Side-chain swaps in a minibinder against a Leptospira dehydratase

The target is 4a-hydroxytetrahydrobiopterin dehydratase from Leptospira.

Target sequence: MSSARKMDPEEIRKNLPDSWEVLPIDGVYRIRKNFPFSTYSEGIRFVNEIAREAERLDHHPDLKVGYGNVGLEVFTHSLKGLSNLDLELALFSEKAYKADVS

Starting binder sequence: MRIEVKMDEKHGKILVKELEKAGFKIEEVKKYFDEESGEDILAITFDDYYMVDESSNGEAELAKLPKKEKDKAREKAREKSLEIFVKVFENN

Computed backbone of the complex, before any changes:
């Protein structure tokens, strides 16, 4: 059920670890976090998990894959800001990361 | 998803070749010196759902499919791109 509800940046900040950046780019708020990994293969595994959740939500982030990290950035283009779907994806990424590195 | 991958120049060139061979459209390739690693790096940007054909309207074609078929096509493209990443990394 696709129901993007607009959320204020402060509401988003209250629901995420402080390691997430909540920032405007060209006047549009986005959320962003860099996830470190010991190996490239571990980072790729994380990318795969994020992609599956993005497909489930029909809500897709931008990813930057480096040798030892994956950067995730997301916002809701139709709202020109942040939504519950951005938060849901971010919270999923936290759970997936914790499982990957445990 | 729009994906940017950074690799050393040797592996980055192989990745570009393998992605193009598989049908992915490379959006951009930048080369720069990375002070952290001390190496020349390629930053390669592509979209992980363009693997199926050479059309510039790959996303538009996916949008016309029923959600179930769209999801399957995107999953296949994602899995292929990840296989290529692993192959390139391991073929040192």
């Amino acid at each position: 059920m696709s129901s993007a509800r607009k959320m204020d940046p402060e509401e988003i900040r209250k629901n995420l670890p402080d390691s997430w950046e909540v920032l405007p780019i060209d006047g549009v708020y986005r959320i962003r976090k860099n996830f470190p990994f010991s190996t490239y293969s571990e980072g790729i595994r994380f990318v795969n998990e994020i992609a599956r959740e993005a497909e489930r939500l029909d809500h897709h982030p931008d990813l930057k894959v480096g040798y030892g990290n994956v950067g995730l950035e997301v916002f809701t283009h139709s709202l020109k800001g942040l939504s519950n779907l951005d938060l849901e994806l971010a919270l999923f990424s936290e759970k997936a990361y914790k499982a990957d590195v445990s | 998803m729009r994906i940017e991958v950074k690799m050393d120049e040797k592996h980055g060139k192989i990745l570009v070749k393998e992605l193009e061979k598989a049908g992915f459209k490379i959006e951009e390739v930048k080369k720069y010196f990375d002070e952290e690693s001390g190496e020349d790096i390629l930053a390669i940007t592509f979209d992980d759902y363009y693997m199926v054909d050479e059309s510039s309207n790959g996303e538009a074609e996916l949008a016309k499919l029923p959600k179930k078929e769209k999801d399957k096509a995107r999953e296949k493209a994602r899995e292929k791109s990840l296989e290529i990443f692993v192959k390139v990394f391991e073929n040192n």

All structures here are computed, and the effects on binding are predictions that no experiment has tested.

For Arg2Leu/Glu4Ala, the model expects binding to fall sharply. In the starting design, our parent until a variant beats it, both residues sit on the binder's first strand. Arg2 makes a backbone hydrogen bond with target Leu63, while Glu4 pairs with the backbone of target Leu63 and Val65 and rests against Lys64. The variant cannot be placed reliably on the target. Leucine and alanine can make the same backbone bonds, so the side chains probably matter, though their effects cannot be separated.

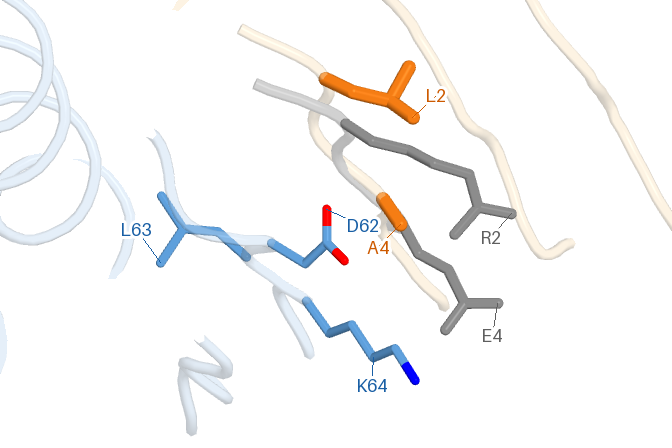
Binder swaps Arg2Leu/Glu4Ala beside target Asp62, Leu63 and Lys64, with old side chains gray, new ones orange and target residues blue. Throughout, dashed lines are the polar contacts of just the one model drawn; the discussion ignores those that don't recur across predictions.

Predicted affinity for Val5Ile is severely compromised. Val5, on the same strand, only grazes target Tyr40 and Val65, yet with one added methyl group there is no dependable binding arrangement. Space may be tight here, but such light contacts do not explain so large a loss.

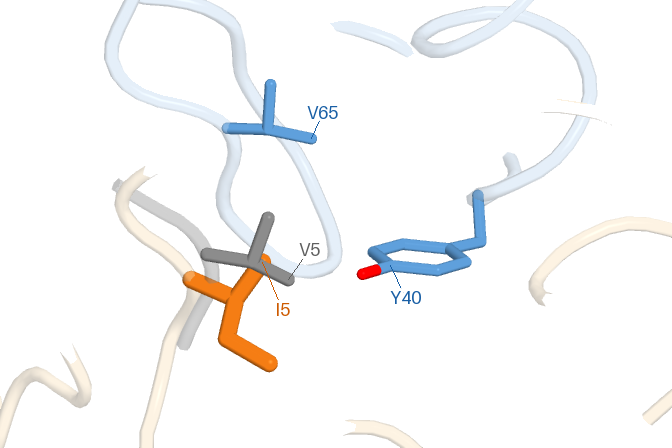
Binder swap Val5Ile with target Tyr40 and Val65.

Compared with the parent, Glu4Leu/Leu82Phe is predicted to bind worse. Leu82, on the binder's second helix, lies against target Ile44 and Asn48, and the variant's own contacts are too uncertain to read. Removing a negative charge beside target Lys64 could be costly, as could adding a bulky ring to the helix.

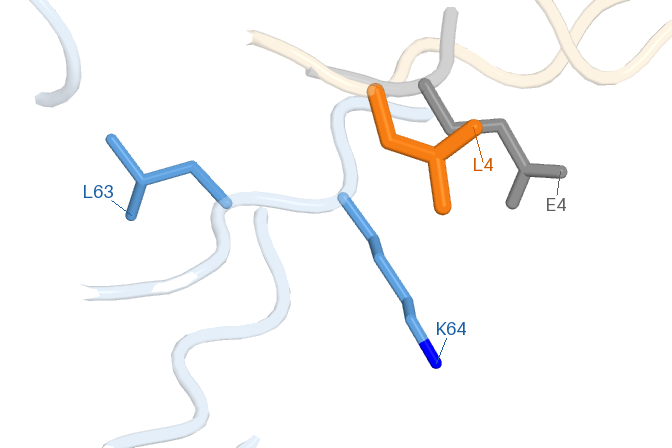
Binder swap Glu4Leu with target Leu63 and Lys64.

For Glu4Gln/Arg78Tyr, binding is expected to fall. Glutamine keeps roughly the shape of glutamate without its charge. Tyrosine replaces a second-helix arginine that hydrogen-bonds to target Asn48 and leans on Ala51 and Arg52, despite sharing the latter's charge. No trustworthy complex emerges, and either swap could be responsible.

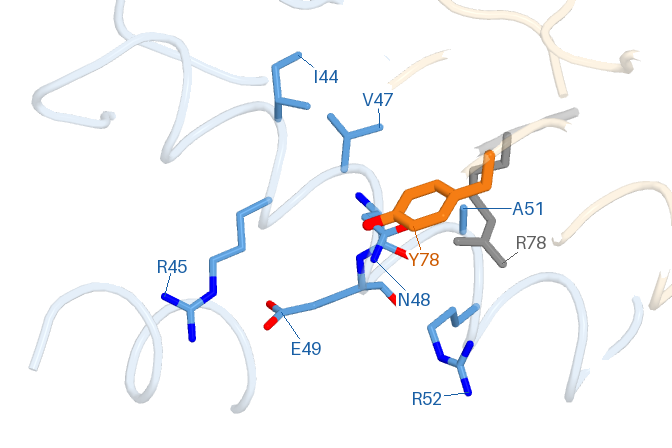
Binder swap Arg78Tyr, laid onto the parent's pose, near target Asn48, Ala51 and Arg52.

Predicted affinity for Arg2Tyr/Leu82Phe is essentially unaltered. Tyr2 loses the backbone bond to target Leu63 and only brushes Pro61 through Leu63. Phe82 keeps the contact with target Ile44 but not Asn48. Since the ring is tolerated here, Glu4Leu looks the likelier cause of the earlier loss with Leu82Phe.

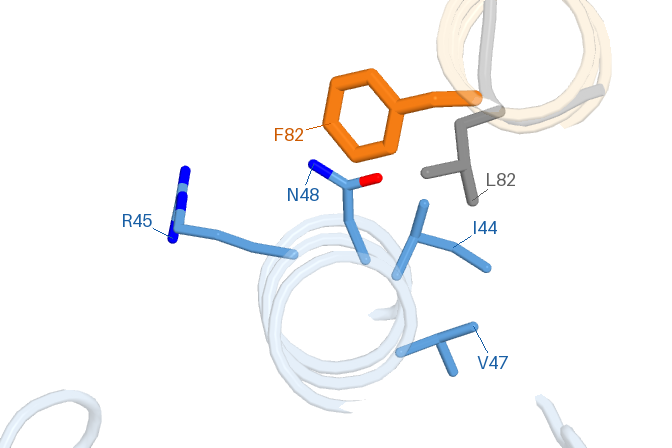
Binder swap Leu82Phe with target Ile44, Val47 and Asn48.

Against the parent, Met1Ala/Lys6Glu is judged about equivalent in modeled binding. Met1, at the binder's tip, nestles against target Ala51, Pro61 and Leu63, whereas alanine reaches only Ala51. Binder Leu82 also slips off target Asn48. On the strand, position 6 keeps its backbone bond to target Val65 despite the charge reversal, as suits a bond that involves no side chain.

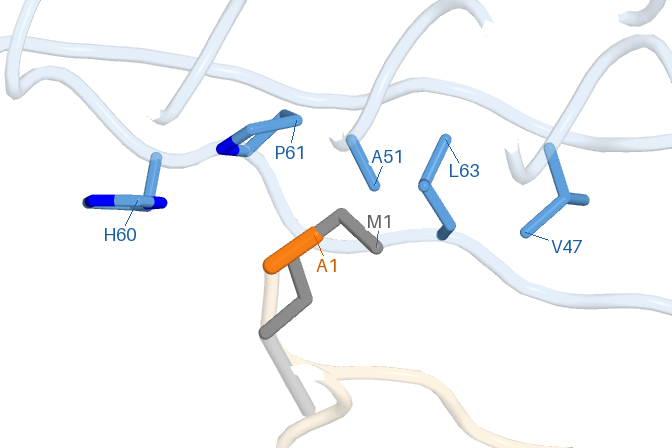
Binder swap Met1Ala with target Ala51, Pro61 and Leu63.

For Arg2Lys/Glu75Arg, the model expects binding to hold. Lys2 preserves the positive charge and the backbone bond to target Leu63. Glu75, on the second helix, only skims target Arg52, and its replacement finds no lasting partner, so the interface changes little.

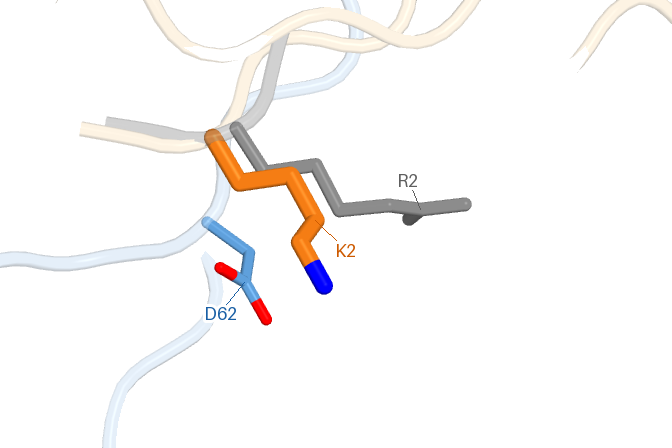
Binder swap Arg2Lys with target Asp62.

Predicted affinity for Glu4Tyr/Arg78Ala is compromised, and the variant's position on the target is uncertain. Alanine cannot supply the arginine's hydrogen bond to target Asn48, and tyrosine removes the acid beside target Lys64. Either loss might matter. The starting design remains the parent.

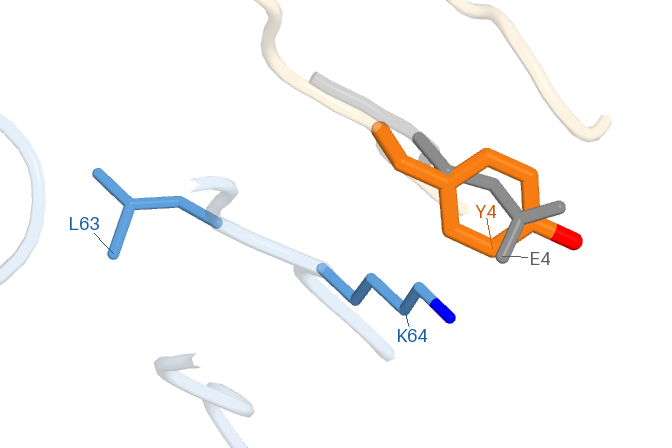
Binder swap Glu4Tyr with target Leu63 and Lys64.

Set against the parent, Lys6Phe/Asp48Met is predicted to bind far better. Phe6 keeps the backbone bond to target Val65 and adds packing against Lys64, whose long hydrocarbon stem plausibly suits a ring better than another lysine. In a binder loop, Asp48 has no stable target contact, while Met48 lightly touches target Ala51.

Next door, binder Tyr49 now hydrogen-bonds to target Glu55 and lies against both Glu55 and His60. Binder Asp71 no longer sits near the like-charged Glu55, and binder Arg78 leaves target Ala51. The gain could come from the strand, the loop or both. The two swaps are carried forward as the new parent.

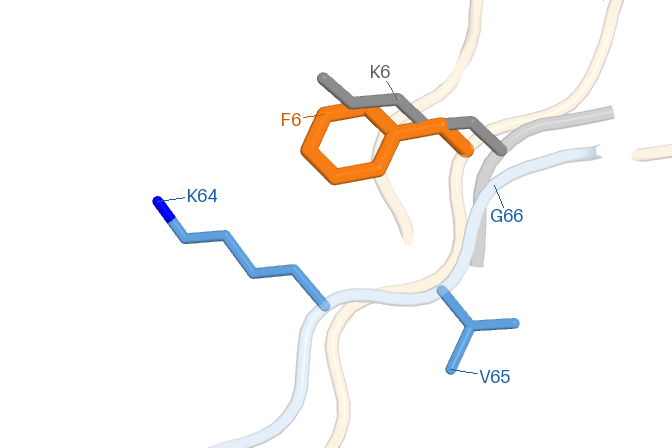
Binder swap Lys6Phe with target Lys64, Val65 and Gly66.

For Glu4Pro/His11Ser, binding is expected to fall steeply, with no reliable complex to inspect. Proline lacks the backbone amide hydrogen used in strand pairing, so it probably disrupts the bonds to target Leu63 and Val65. His11, on the first helix, has only a glancing contact with target Tyr67, though its swap may contribute.

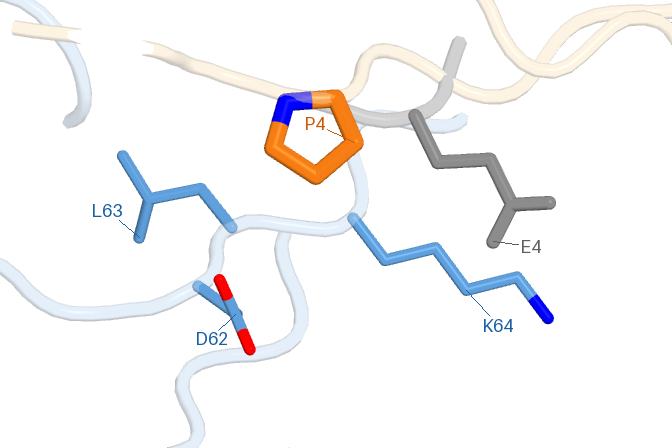
Binder swap Glu4Pro with target Asp62, Leu63 and Lys64.

Predicted affinity for Arg2Ile/Leu82Met is about unchanged. Ile2 retains the backbone bond to target Leu63, and the flexible, nonpolar Met82 covers target Ile44 and Asn48 as leucine does. Binder Arg78 gains contact with target Glu55, but the parent stays.

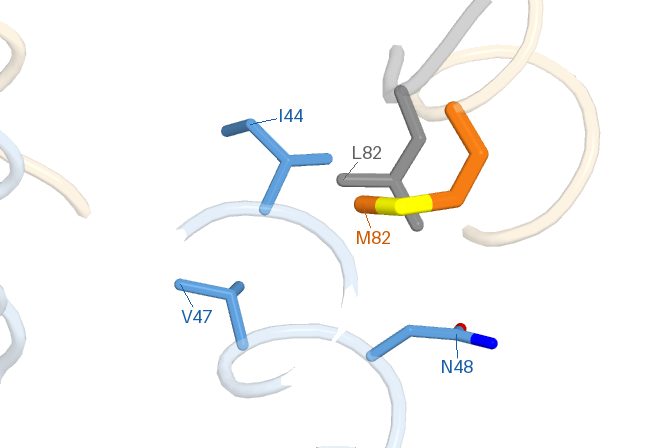
Binder swap Leu82Met with target Ile44, Val47 and Asn48.

Relative to the parent, Tyr49Gly is judged worse in modeled binding. Glycine gives up the loop's hydrogen bond to target Glu55 and its packing against Glu55 and His60. Binder Lys70 and Arg74 lose salt bridges to target Asp58, and binder Arg2 loses its backbone bond. New contacts from binder Ile3, Val5 and Met48 apparently do not compensate, suggesting that the tyrosine helps seat the wider interface.

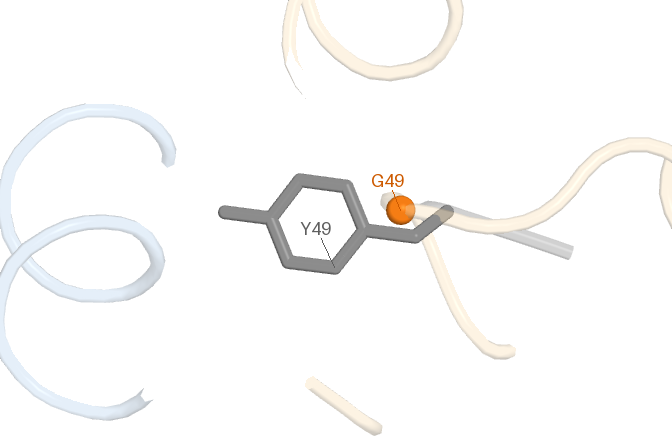
Binder swap Tyr49Gly, with the parent laid onto the new pose and no target residue close enough to draw.

For Phe85Ile, the model expects binding to rise. On the second helix, Phe85 rests against target Ile44, whereas isoleucine meets both Ile44 and Tyr40. The strand gains too: binder Ile3 settles against target Leu63 and Val65, and binder Glu4 against target Lys64. The smaller, branched side chain may let helix and strand fit more snugly on the target. This variant becomes the parent.

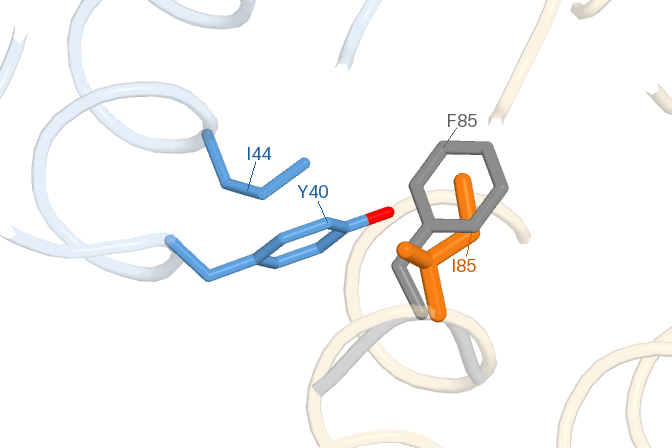
Binder swap Phe85Ile with target Tyr40 and Ile44.

For Tyr49Gly in this new parent, predicted affinity is again compromised. The loop's contacts with target Glu55 and His60 vanish, and binder Arg74 lets go of target Glu55 and Asp58. Binder Met48 picks up target Val47, but that seems a poor substitute for the ring and its hydroxyl.

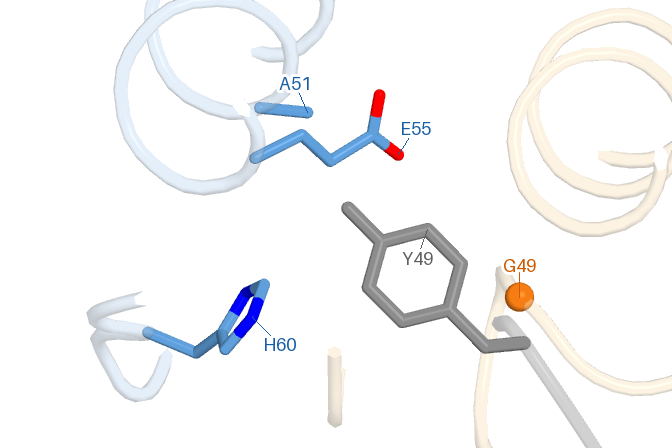
Binder swap Tyr49Gly with target Ala51, Glu55 and His60.

Compared with the parent, Arg2Lys/Leu82Met is predicted to bind worse. Lys2 keeps the backbone bond but lacks the salt bridge that Arg2 now makes with target Asp62. Leu82 now spans target Ile44, Val47 and Asn48, while methionine holds only Ile44. Binder Arg78 also loses its packing against target Arg52. Each swap is tolerated in an earlier pairing, so this parent may simply have more to lose at these positions.

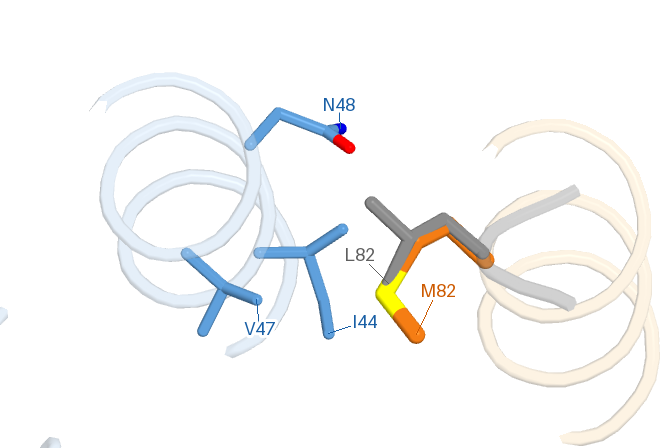
Binder swap Leu82Met beside target Ile44, Val47 and Asn48.

For Val86Leu, binding is expected to hold. The longer side chain on the second helix trades contact with target Ile44 for contact with Ser41. The exchange appears even, and the parent keeps valine.

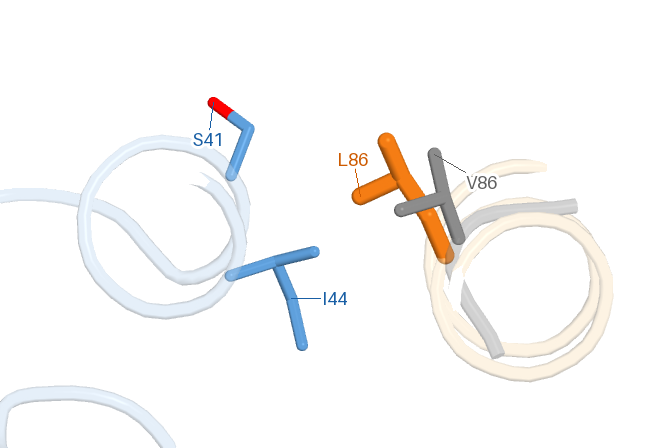
Binder swap Val86Leu with target Ser41 and Ile44.

Predicted affinity for Met7Leu/Tyr49Asn is reduced. On the binder's strand, position 7 shifts from target Tyr40 to Tyr67. Asn49 still hydrogen-bonds to target Glu55 but lacks the ring's packing against Glu55 and His60. Binder Arg74 switches its salt bridge from target Asp58 to Glu55, binder Arg78 loses its own bridge to Glu55, and binder Leu82 leaves target Val47. A hydrogen bond alone may be insufficient at position 49, though Met7Leu could also explain the result.

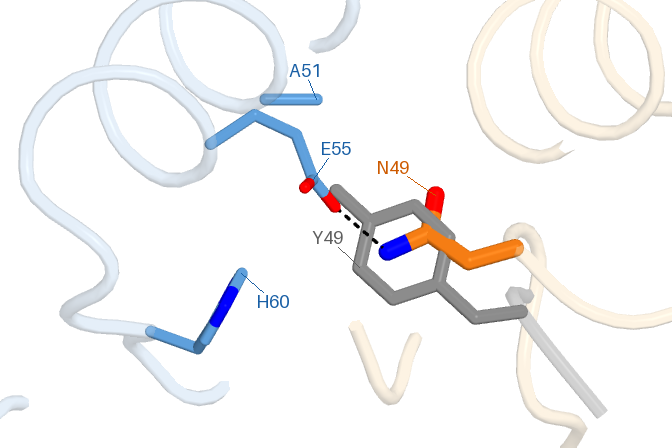
Binder swap Tyr49Asn with target Ala51, Glu55 and His60.

Against the parent, Met48Phe is judged worse in modeled binding. The ring makes fuller contact with target Ala51 than methionine does, but binder Arg2 loses its backbone bond to target Leu63, and binder Arg74 and Arg78 lose packing against target Glu55 and Arg52, respectively. A rigid ring in this loop may improve one contact by nudging others out of place.

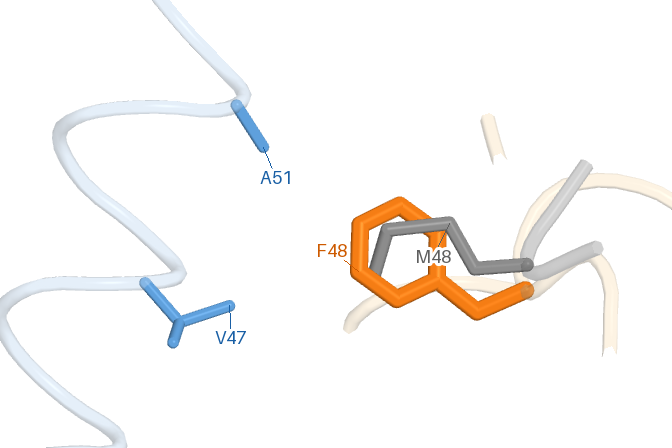
Binder swap Met48Phe with target Val47 and Ala51.

The best design overall carries Lys6Phe/Asp48Met/Phe85Ile. It has a confidently modeled interface and is predicted to bind far better than the start.

Final binder sequence: MRIEVFMDEKHGKILVKELEKAGFKIEEVKKYFDEESGEDILAITFDMYYMVDESSNGEAELAKLPKKEKDKAREKAREKSLEIIVKVFENN

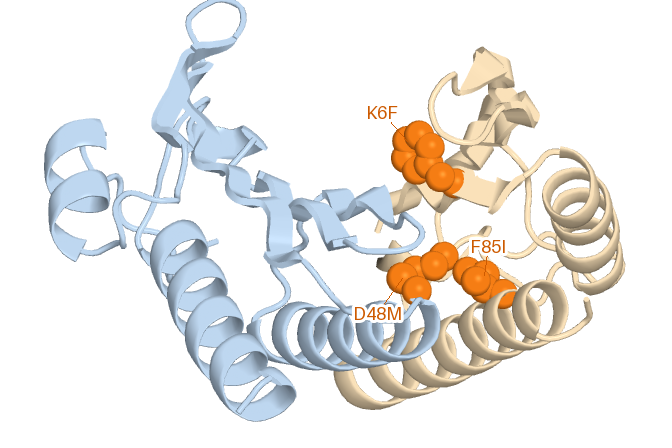
The whole final complex, with the target pale blue, the binder pale orange and the side chains changed by Lys6Phe/Asp48Met/Phe85Ile as orange spheres.

The predictions favor a binder whose strand pairs with target Leu63 and Val65 through the backbone at positions 2, 4 and 6. Along that strand, they favor glutamate at 4 beside target Lys64, valine at 5, and phenylalanine at 6, whose benefit is seen only together with methionine at loop position 48. Position 2 is more permissive, although arginine there can reach target Asp62. At binder position 49, tyrosine offers both a hydrogen bond and a ring to the patch formed by target Glu55 and His60.

On the binder's second helix, the predictions favor medium-sized nonpolar side chains, Leu82 and Ile85 with valine or leucine at 86, over the surface around target Tyr40 and Ile44. Binder Arg74 and Arg78 supply positive charge for target Asp58 and Glu55. The predictions argue against isoleucine at 5, phenylalanine at 48 and removing the ring at 49. Replacing binder Glu4 also looks risky: every variant that does so is predicted to bind worse, though each carries a second swap.